# Questions at the Surface of a YceI-like Protein

Target: Lipid/polyisoprenoid-binding YceI-like domain-containing protein, from Shewanella

Target sequence: MKSVIAGLLLIPLSFITSAADWNVANDESKVNFVSIKKGDIAEVHHFKTISGMLNEKGEFKLTVSLASVDTNIEIRDERMGSLLFEVDKFPKLTLTAQVDTKLLKKLSVGDSTITTVEGVVDLHGKKVKLPFTVSIAKLSNSNLLVASAVPVIVNSDSFGLTQGIEKLREIAGLSAISKAVPVSFILNLKK

Starting design, a 91-residue minibinder: MTKAERILKKASKTLRRLKRKSRQTSGKARRKMKKAYRLLKKQKKDYADFVEEVGDNEDELDEPDKYELEKLRETMNYLFYEAEQLFKENQ

The two are predicted to dock like this:
Amino acid sequence: MKSVIAGLLLIPLSFITSAADWNVANDESKVNFVSIKKGDIAEVHHFKTISGMLNEKGEFKLTVSLASVDTNIEIRDERMGSLLFEVDKFPKLTLTAQVDTKLLKKLSVGDSTITTVEGVVDLHGKKVKLPFTVSIAKLSNSNLLVASAVPVIVNSDSFGLTQGIEKLREIAGLSAISKAVPVSFILNLKK
Amino acid sequence: MTKAERILKKASKTLRRLKRKSRQTSGKARRKMKKAYRLLKKQKKDYADFVEEVGDNEDELDEPDKYELEKLRETMNYLFYEAEQLFKENQ
Repeated sequence: MKSVIAGLLLIPLSFITSAADWNVANDESKVNFVSIKKGDIAEVHHFKTISGMLNEKGEFKLTVSLASVDTNIEIRDERMGSLLFEVDKFPKLTLTAQVDTKLLKKLSVGDSTITTVEGVVDLHGKKVKLPFTVSIAKLSNSNLLVASAVPVIVNSDSFGLTQGIEKLREIAGLSAISKAVPVSFILNLKK
Repeated sequence: MTKAERILKKASKTLRRLKRKSRQTSGKARRKMKKAYRLLKKQKKDYADFVEEVGDNEDELDEPDKYELEKLRETMNYLFYEAEQLFKENQ
């Protein structure tokens, strides 16, 4: 009546757990921008192709294919690619940011929080730091929803885009196109 | 389909014809390019005239509102710009 089998305890395989990276789900995400023409005519546009990743260290990267711009006017989309973004030379917009990992860890399923994150936007060969005030909602253990809580205002001068905007203005026969561009987004991150 | 959209559809067809002729090297193709370019210029004017007409009667018609008409005018201007570039490149 002596069990000396205590040393044969089924040691569960210690998995080296790496939290799976969060990935931006392109089909459930949107990056919008607003063009304002003649002072008061606004249109909302978007990019069809985006990708991104958030790792366990809180390092976030978003990539936008600039050739994927969709203004619902195909010939305008082509001219924006060639004359504004210069997609042969600068095919992508990238955003890199550090997200507070403590904030992410404290977020329970069903909860949300608003935070401001400094991001570096690389667009048209220019790197600019911008604040991003976002709402982060944890929908499940495998799904984060990140939305702009306020628009991000992009100034064309900061990215060397003003000459391209003026060229598009001339082509379009418009009196003005705003150099201040509101940007909004909703990003669906999945594990 | 609205009248504004029909004018733009005709302009898009004219631009496609101009593109096809621009890839040909004959004198006949060059003359047809010039004809297509002039037609597109007329279509641009026809659209501008139509927008002015709709502005006078905007609440009575089954046409797009003024913001949509401006978007469609922008489309016409891009079509004509493309035609101008093709025409200049084949001079």

Every structure and every outcome below is computed, a model's opinion of the interface and not a laboratory measurement.

## Trial 1: Aspartate in place of Tyr67

What happens when the binder's Tyr67, on helix 3, becomes an aspartate? In the starting design this aromatic side chain rests against the target's Ile41. The swap replaces a large, mostly greasy group with a small, negatively charged one.

Result: Predicted affinity increases, and the swap is carried forward. Asp67 makes no steady contact with the target, and the binder's Lys71 loses its packing on the target's Ile73. The listed contacts therefore do not explain the gain; they suggest only that the tyrosine's contact with Ile41 is dispensable.

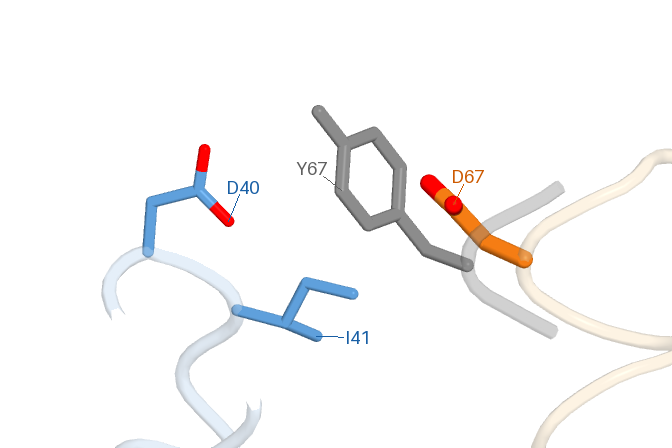
Tyrosine 67 (gray) is replaced by aspartate (orange), with the target's Asp40 and Ile41 in blue. These views use one predicted model apiece and draw its polar contacts as dashes; the text goes by what most predictions agree on, which may be fewer bonds.

## Trial 2: Lysine in place of Glu82

Can the charge at position 82 be reversed? In the best design so far, which now carries Asp67, the binder's Glu82 sits on helix 3 and forms a salt bridge with the target's Arg79. The swap puts a positive lysine there instead.

Result: The swap is predicted to diminish binding severely, so Glu82 stays. The model no longer settles on a reliable placement for the binder, which leaves no new contacts to read. A likely reason is repulsion, since lysine and Arg79 are both positively charged.

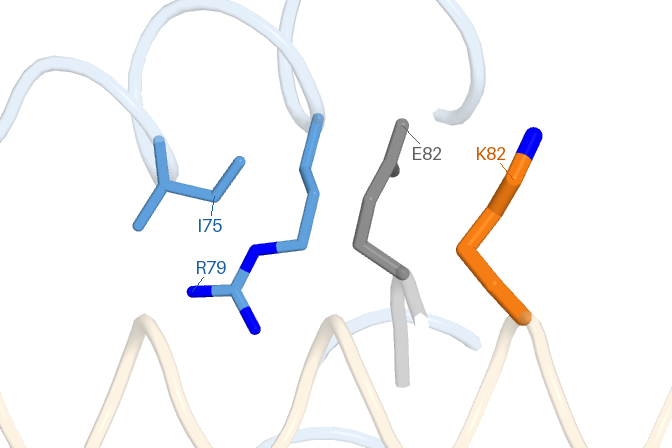
Lysine in place of Glu82, shown with the target's Ile75 and Arg79.

## Trial 3: Histidine in place of Tyr81

Does position 81 need a full-sized tyrosine? On helix 3, the binder's Tyr81 packs against the target's Arg79, Leu83, Lys167 and Ile171. Histidine keeps an aromatic ring but is smaller and more polar.

Result: Predicted affinity is essentially unchanged, and the best design so far keeps its tyrosine. His81 retains only the packing on Ile171. Elsewhere, the binder's Arg73 gives up a hydrogen bond to the backbone of the target's Ala172, but also leaves an unfavorable position close to the like-charged Lys38. The aromatic ring that both residues share may help explain why so little changes.

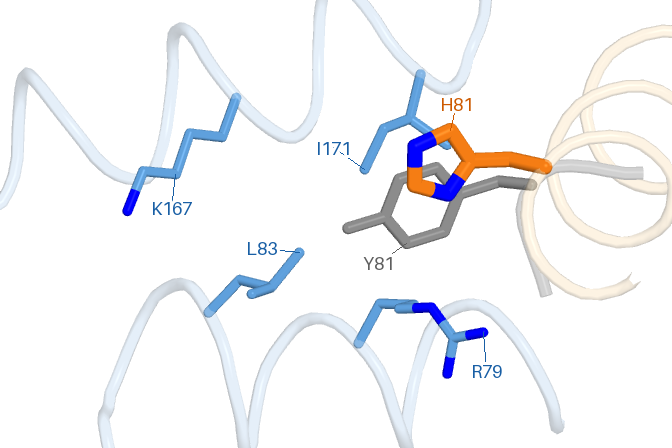
Histidine in place of Tyr81, shown with the target's Arg79, Leu83, Lys167 and Ile171.

## Trial 4: Leucine in place of Tyr81

What if the same position keeps a greasy side chain but loses the ring? Tyr81 still touches the target's Arg79, Leu83, Lys167 and Ile171 before the swap. Leucine is hydrophobic, yet smaller and not aromatic.

Result: Here the predicted affinity decreases by a large margin, and Tyr81 is kept. No dependable pose emerges, so the contacts of Leu81 cannot be described. Set beside the histidine trial, this hints that an aromatic ring matters more here than greasiness alone.

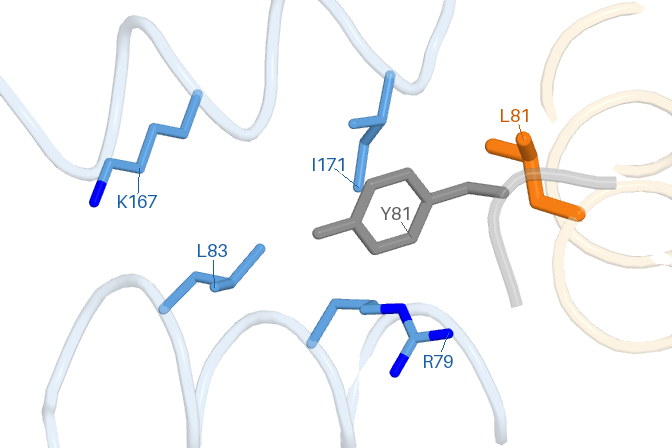
Leucine in place of Tyr81, shown with the target's Arg79, Leu83, Lys167 and Ile171.

## Trial 5: Threonine in place of Glu70

How much does the acid at position 70 contribute? The binder's Glu70, on helix 3, forms a salt bridge with the target's Lys38. Threonine is shorter and uncharged, though still polar.

Result: The swap is predicted to diminish binding, and Glu70 remains. Thr70 packs on the target's Ile41 instead of pairing with Lys38, and the binder's Arg73 loses its hydrogen bond to the backbone of Ala172. The missing negative charge is a plausible cause, because threonine cannot form a salt bridge with a lysine.

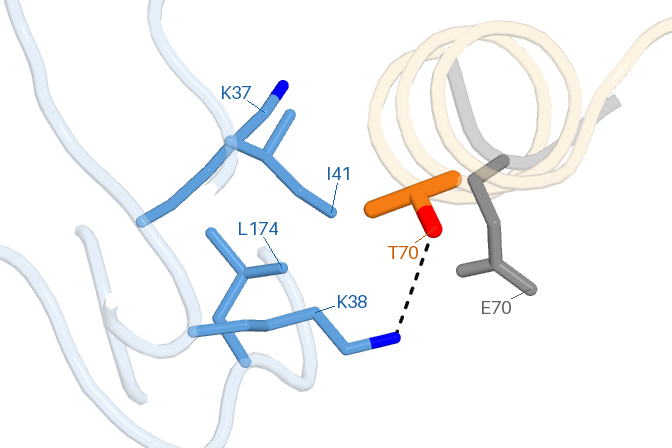
Threonine in place of Glu70, shown with the target's Lys37, Lys38, Ile41 and Leu174.

## Trial 6: Phenylalanine in place of Arg73 and of Tyr81

Can two helix 3 positions both become phenylalanine? The binder's Arg73 hydrogen-bonds to the backbone of the target's Ala172 and Gly173, while sitting near the like-charged Lys38. Tyr81 packs on Arg79, Leu83, Lys167 and Ile171. The second swap removes only tyrosine's hydroxyl group; the first removes a positive charge.

Result: Predicted affinity decreases, and neither swap is kept. Phe73 has no steady contact with the target, while Phe81 still packs on Lys167 and Ile171. The lost hydrogen bonds of Arg73 may contribute, but the two swaps were made together, so the blame cannot be divided between them.

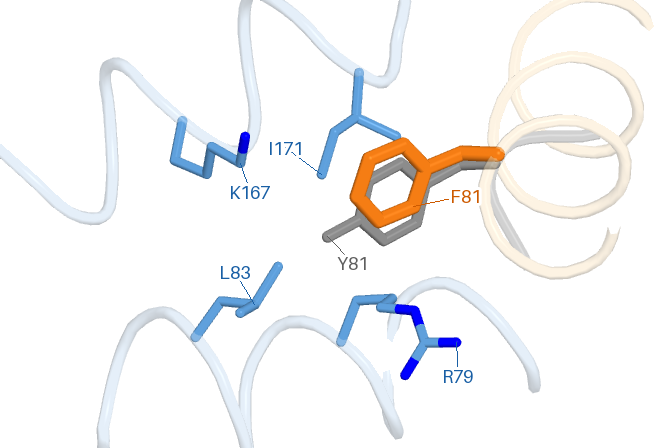
Phenylalanine in place of Tyr81, shown with the target's Arg79, Leu83, Lys167 and Ile171.

## Trial 7: Methionine in place of Leu39, aspartate in place of Glu70

What does a pair of conservative swaps do? The binder's Leu39, on helix 2, has no steady contact with the target. Glu70 pairs with the target's Lys38. Methionine is a longer, more flexible hydrophobic residue, and aspartate keeps the negative charge on a shorter side chain.

Result: The pair is predicted to boost binding, and both swaps join the best design so far. Met39 now packs on the target's Glu74 and Ile75, and Asp70 forms salt bridges with both Lys37 and Lys38. The binder's Lys35 also gains a salt bridge with the target's Glu78, while Arg73 loses its hydrogen bond to Ala172 and its closeness to Lys38. The added packing and charge pairing fit the gain, though the shares of the two swaps cannot be separated.

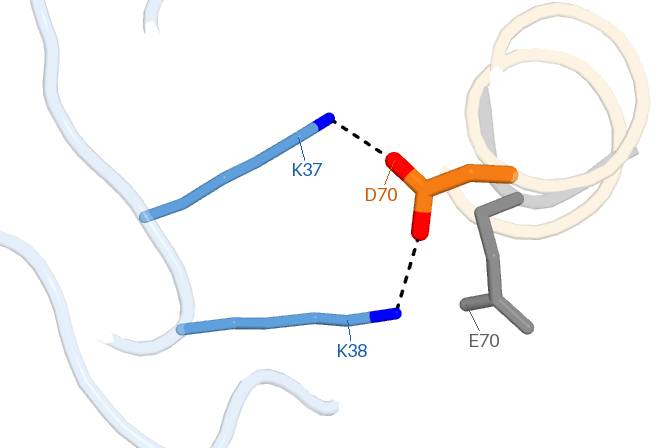
Aspartate in place of Glu70, shown with the target's Lys37 and Lys38.

## Trial 8: Lysine in place of Tyr81, leucine in place of Glu82

Can neighbors 81 and 82 trade their character, one becoming charged and the other greasy? In the best design so far, Tyr81 packs on the target's Arg79, Lys167 and Ile171, and Glu82 packs on Ile75 and forms a salt bridge with Arg79.

Result: Predicted affinity decreases sharply, and both original residues stay. Lys81 keeps only Ile171, while Leu82 packs on Ile75 and Arg79 without a salt bridge. The binder's Lys19 replaces Lys35 as the partner of the target's Glu78, Gln85 gains a hydrogen bond to Arg79, and Arg73 again sits near Lys38. A positive lysine close to the target's Arg79 and Lys167 is probably unwelcome, but the effects of the two swaps remain entangled.

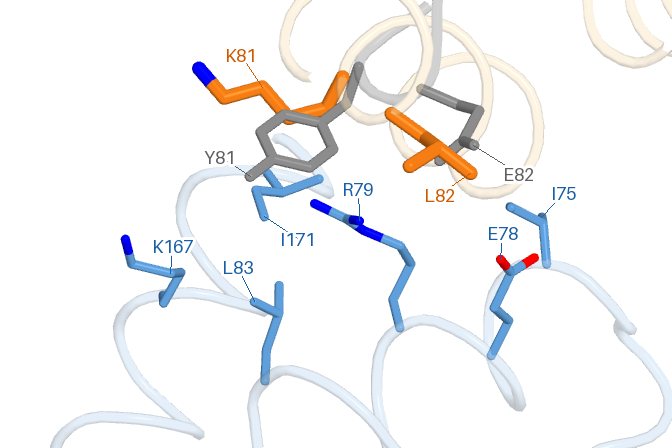
Lysine in place of Tyr81 and leucine in place of Glu82, shown with the target's Ile75, Glu78, Arg79, Leu83, Lys167 and Ile171.

## Trial 9: Methionine in place of Glu58, arginine in place of Glu74

What follows from a loop swap combined with a charge reversal on helix 3? The binder's Glu58 has no steady contact with the target. Its Glu74 forms salt bridges with the target's Lys37 and Arg76, packs on Arg76 and Ala172, and lies near the like-charged Glu43.

Result: The pair is predicted to diminish binding drastically, and neither swap is carried forward. The model gives no trustworthy pose. Arginine at 74 would face two positive partners, Lys37 and Arg76, which is a likely problem, although the trial does not isolate it from the loop swap.

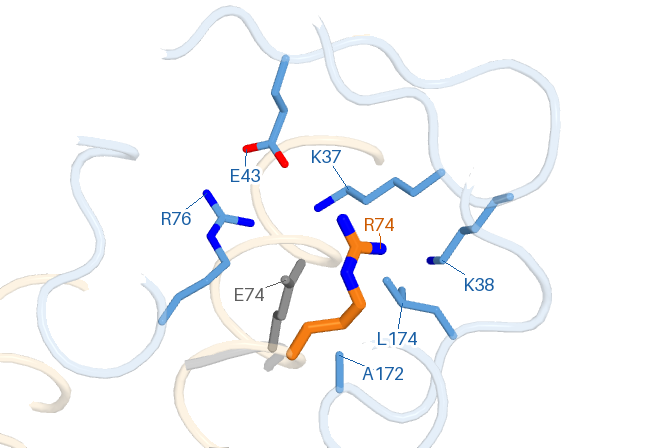
Arginine in place of Glu74, laid onto the earlier design's pose, with the target's Lys37, Lys38, Glu43, Arg76, Ala172 and Leu174.

## Trial 10: Alanine in place of Asp70, glutamate in place of Tyr78

What if one acid is removed and another is placed where an aromatic was? The binder's Asp70 pairs with the target's Lys37 and Lys38. Tyr78, also on helix 3, packs on Ile75, Arg76, Arg79, Leu168, Ile171 and Ala172.

Result: A steep drop in predicted affinity follows, and both swaps are dropped. Ala70 has only a faint contact with Lys38. Glu78 gains a salt bridge with the target's Arg79, plus a hydrogen bond from its own backbone to that residue, but of the earlier packing only Ile75 remains. Trading a broad aromatic surface for a charged side chain likely costs more than the new pairing returns, with the loss of Asp70 as a possible second cause.

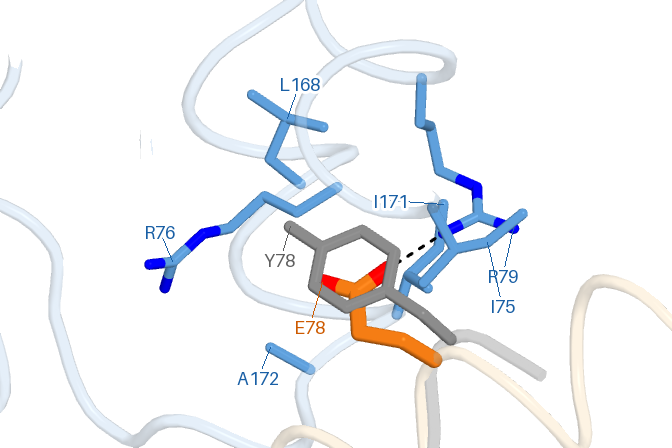
Glutamate in place of Tyr78, shown with the target's Ile75, Arg76, Arg79, Leu168, Ile171 and Ala172.

## Trial 11: Tyrosine in place of Glu82

Would an aromatic ring serve position 82 better than an acid? Glu82 packs on the target's Ile75 and holds a salt bridge with Arg79. Tyrosine is larger and carries no charge.

Result: Binding is predicted to weaken, and Glu82 is retained. Tyr82 does pack on the target's Ile75, Glu78 and Arg79. However, the binder's Lys35 loses its salt bridge with Glu78, Leu79 loses Ile75, and Tyr81 loses Arg79. The extra contact seems not to repay the lost charge pairing.

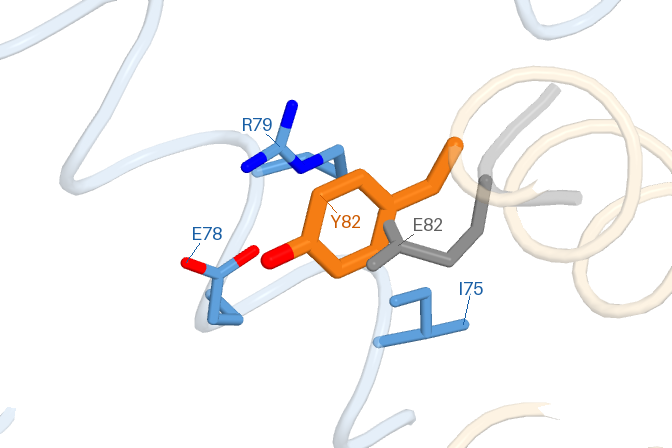
Tyrosine in place of Glu82, shown with the target's Ile75, Glu78 and Arg79.

## Trial 12: Arginine in place of Tyr78

Can a long, positively charged side chain stand in for Tyr78? The tyrosine packs on the target's Ile75, Arg76, Arg79, Leu168, Ile171 and Ala172, a mixture of greasy and positive residues.

Result: Predicted affinity decreases greatly, so the tyrosine stays. No reliable placement is found for the altered binder. Repulsion from the target's Arg76 and Arg79 is a reasonable explanation.

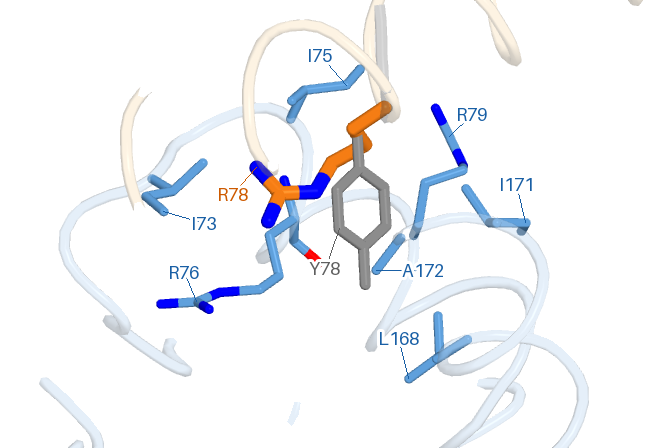
Arginine in place of Tyr78, laid onto the earlier design's pose, with the target's Ile73, Ile75, Arg76, Arg79, Leu168, Ile171 and Ala172.

## Trial 13: Glutamine in place of Glu82

Is it the shape of Glu82 that matters, or its charge? Glutamine is nearly the same size but neutral, so this swap tests the salt bridge with the target's Arg79 quite directly.

Result: The swap is predicted to diminish binding by a wide margin, and Glu82 stays. Gln82 still packs on Ile75 and Arg79 and even forms a hydrogen bond to Arg79. Elsewhere, Lys19 replaces Lys35 at the target's Glu78, and Asp70 loses Lys37. Since size barely changes, the missing negative charge is the likeliest cause.

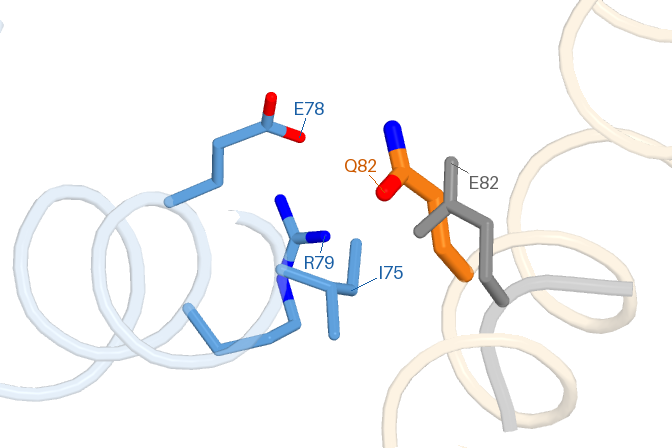
Glutamine in place of Glu82, shown with the target's Ile75, Glu78 and Arg79.

## Trial 14: Arginine in place of Lys35

Does it matter which positive residue sits at position 35? On helix 2, the binder's Lys35 forms a salt bridge with the target's Glu78. Arginine keeps the charge but carries it on a larger, broader group.

Result: Predicted affinity increases, and Arg35 enters the best design so far. It forms salt bridges with two target acids, Glu74 and Glu78. The second pairing offers a simple likely reason for the gain.

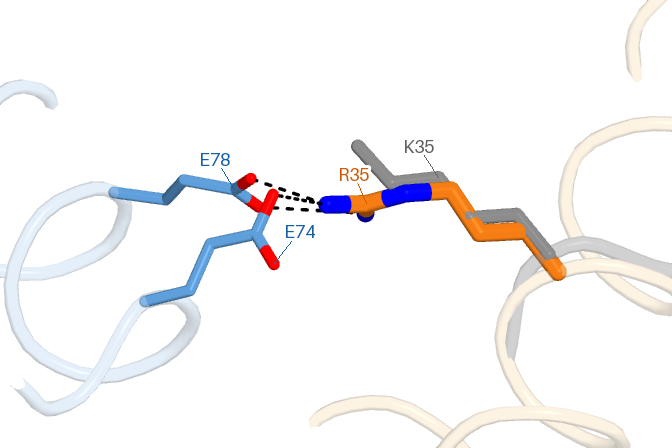
Arginine in place of Lys35, shown with the target's Glu74 and Glu78.

## Trial 15: Asparagine in place of Glu74

Can the binder's Glu74 give up its charge and stay merely polar? It forms salt bridges with the target's Lys37 and Arg76 and packs on Arg76 and Ala172, despite lying near Glu43. Asparagine is shorter and neutral.

Result: The predicted loss of affinity is large, and Glu74 is kept. Asn74 makes only slight contact with Lys37, Ile73, Arg76 and Ala172. Losing both salt bridges probably outweighs any relief from the nearby Glu43.

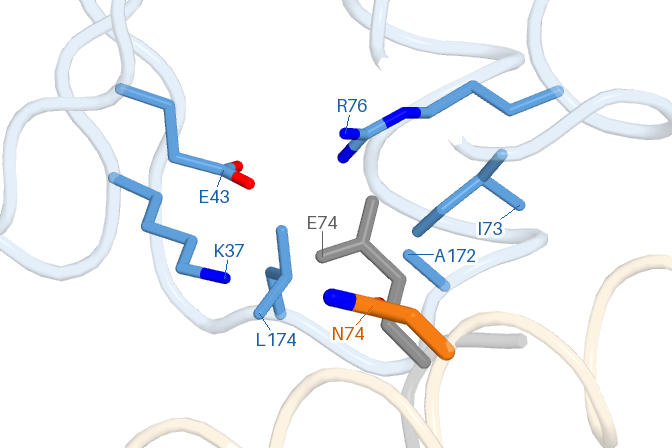
Asparagine in place of Glu74, shown with the target's Lys37, Glu43, Ile73, Arg76, Ala172 and Leu174.

## Which design comes out best?

The overall best is the design from Trial 14, which differs from the start by Arg35, Met39, Asp67 and Asp70. Its predicted affinity is far higher than that of the starting design.

Final design: MTKAERILKKASKTLRRLKRKSRQTSGKARRKMKRAYRMLKKQKKDYADFVEEVGDNEDELDEPDKDELDKLRETMNYLFYEAEQLFKENQ

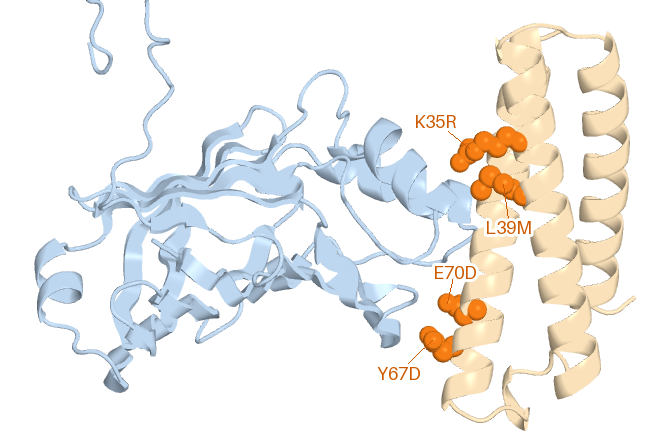
The whole final complex, with the target in pale blue, the binder in pale orange and the side chains that differ from the start as orange spheres.

## What does this target want from a binder?

The predictions favor a helix that matches the target's charges and covers its greasy patch. Binder positions 74 and 82 call for glutamate, facing Lys37 and Arg76 in the first case and Arg79 in the second. No replacement tried at either position holds up, including neutral ones. Position 70 favors an acid near Lys37 and Lys38; aspartate does well there, though it arrived together with Met39.

Position 78 favors tyrosine, whose broad packing neither charged replacement preserves. Position 81 favors an aromatic: histidine is about as good as tyrosine, leucine is much worse, and the phenylalanine and lysine results are clouded by partner swaps. On helix 2, position 35 favors arginine, which can pair with the target's Glu74 and Glu78. Position 67 tolerates losing its aromatic contact, for reasons the contacts leave open.

The predictions advise against placing positive charge beside the target's Arg76 and Arg79, and against giving up a salt bridge merely to gain packing or a hydrogen bond.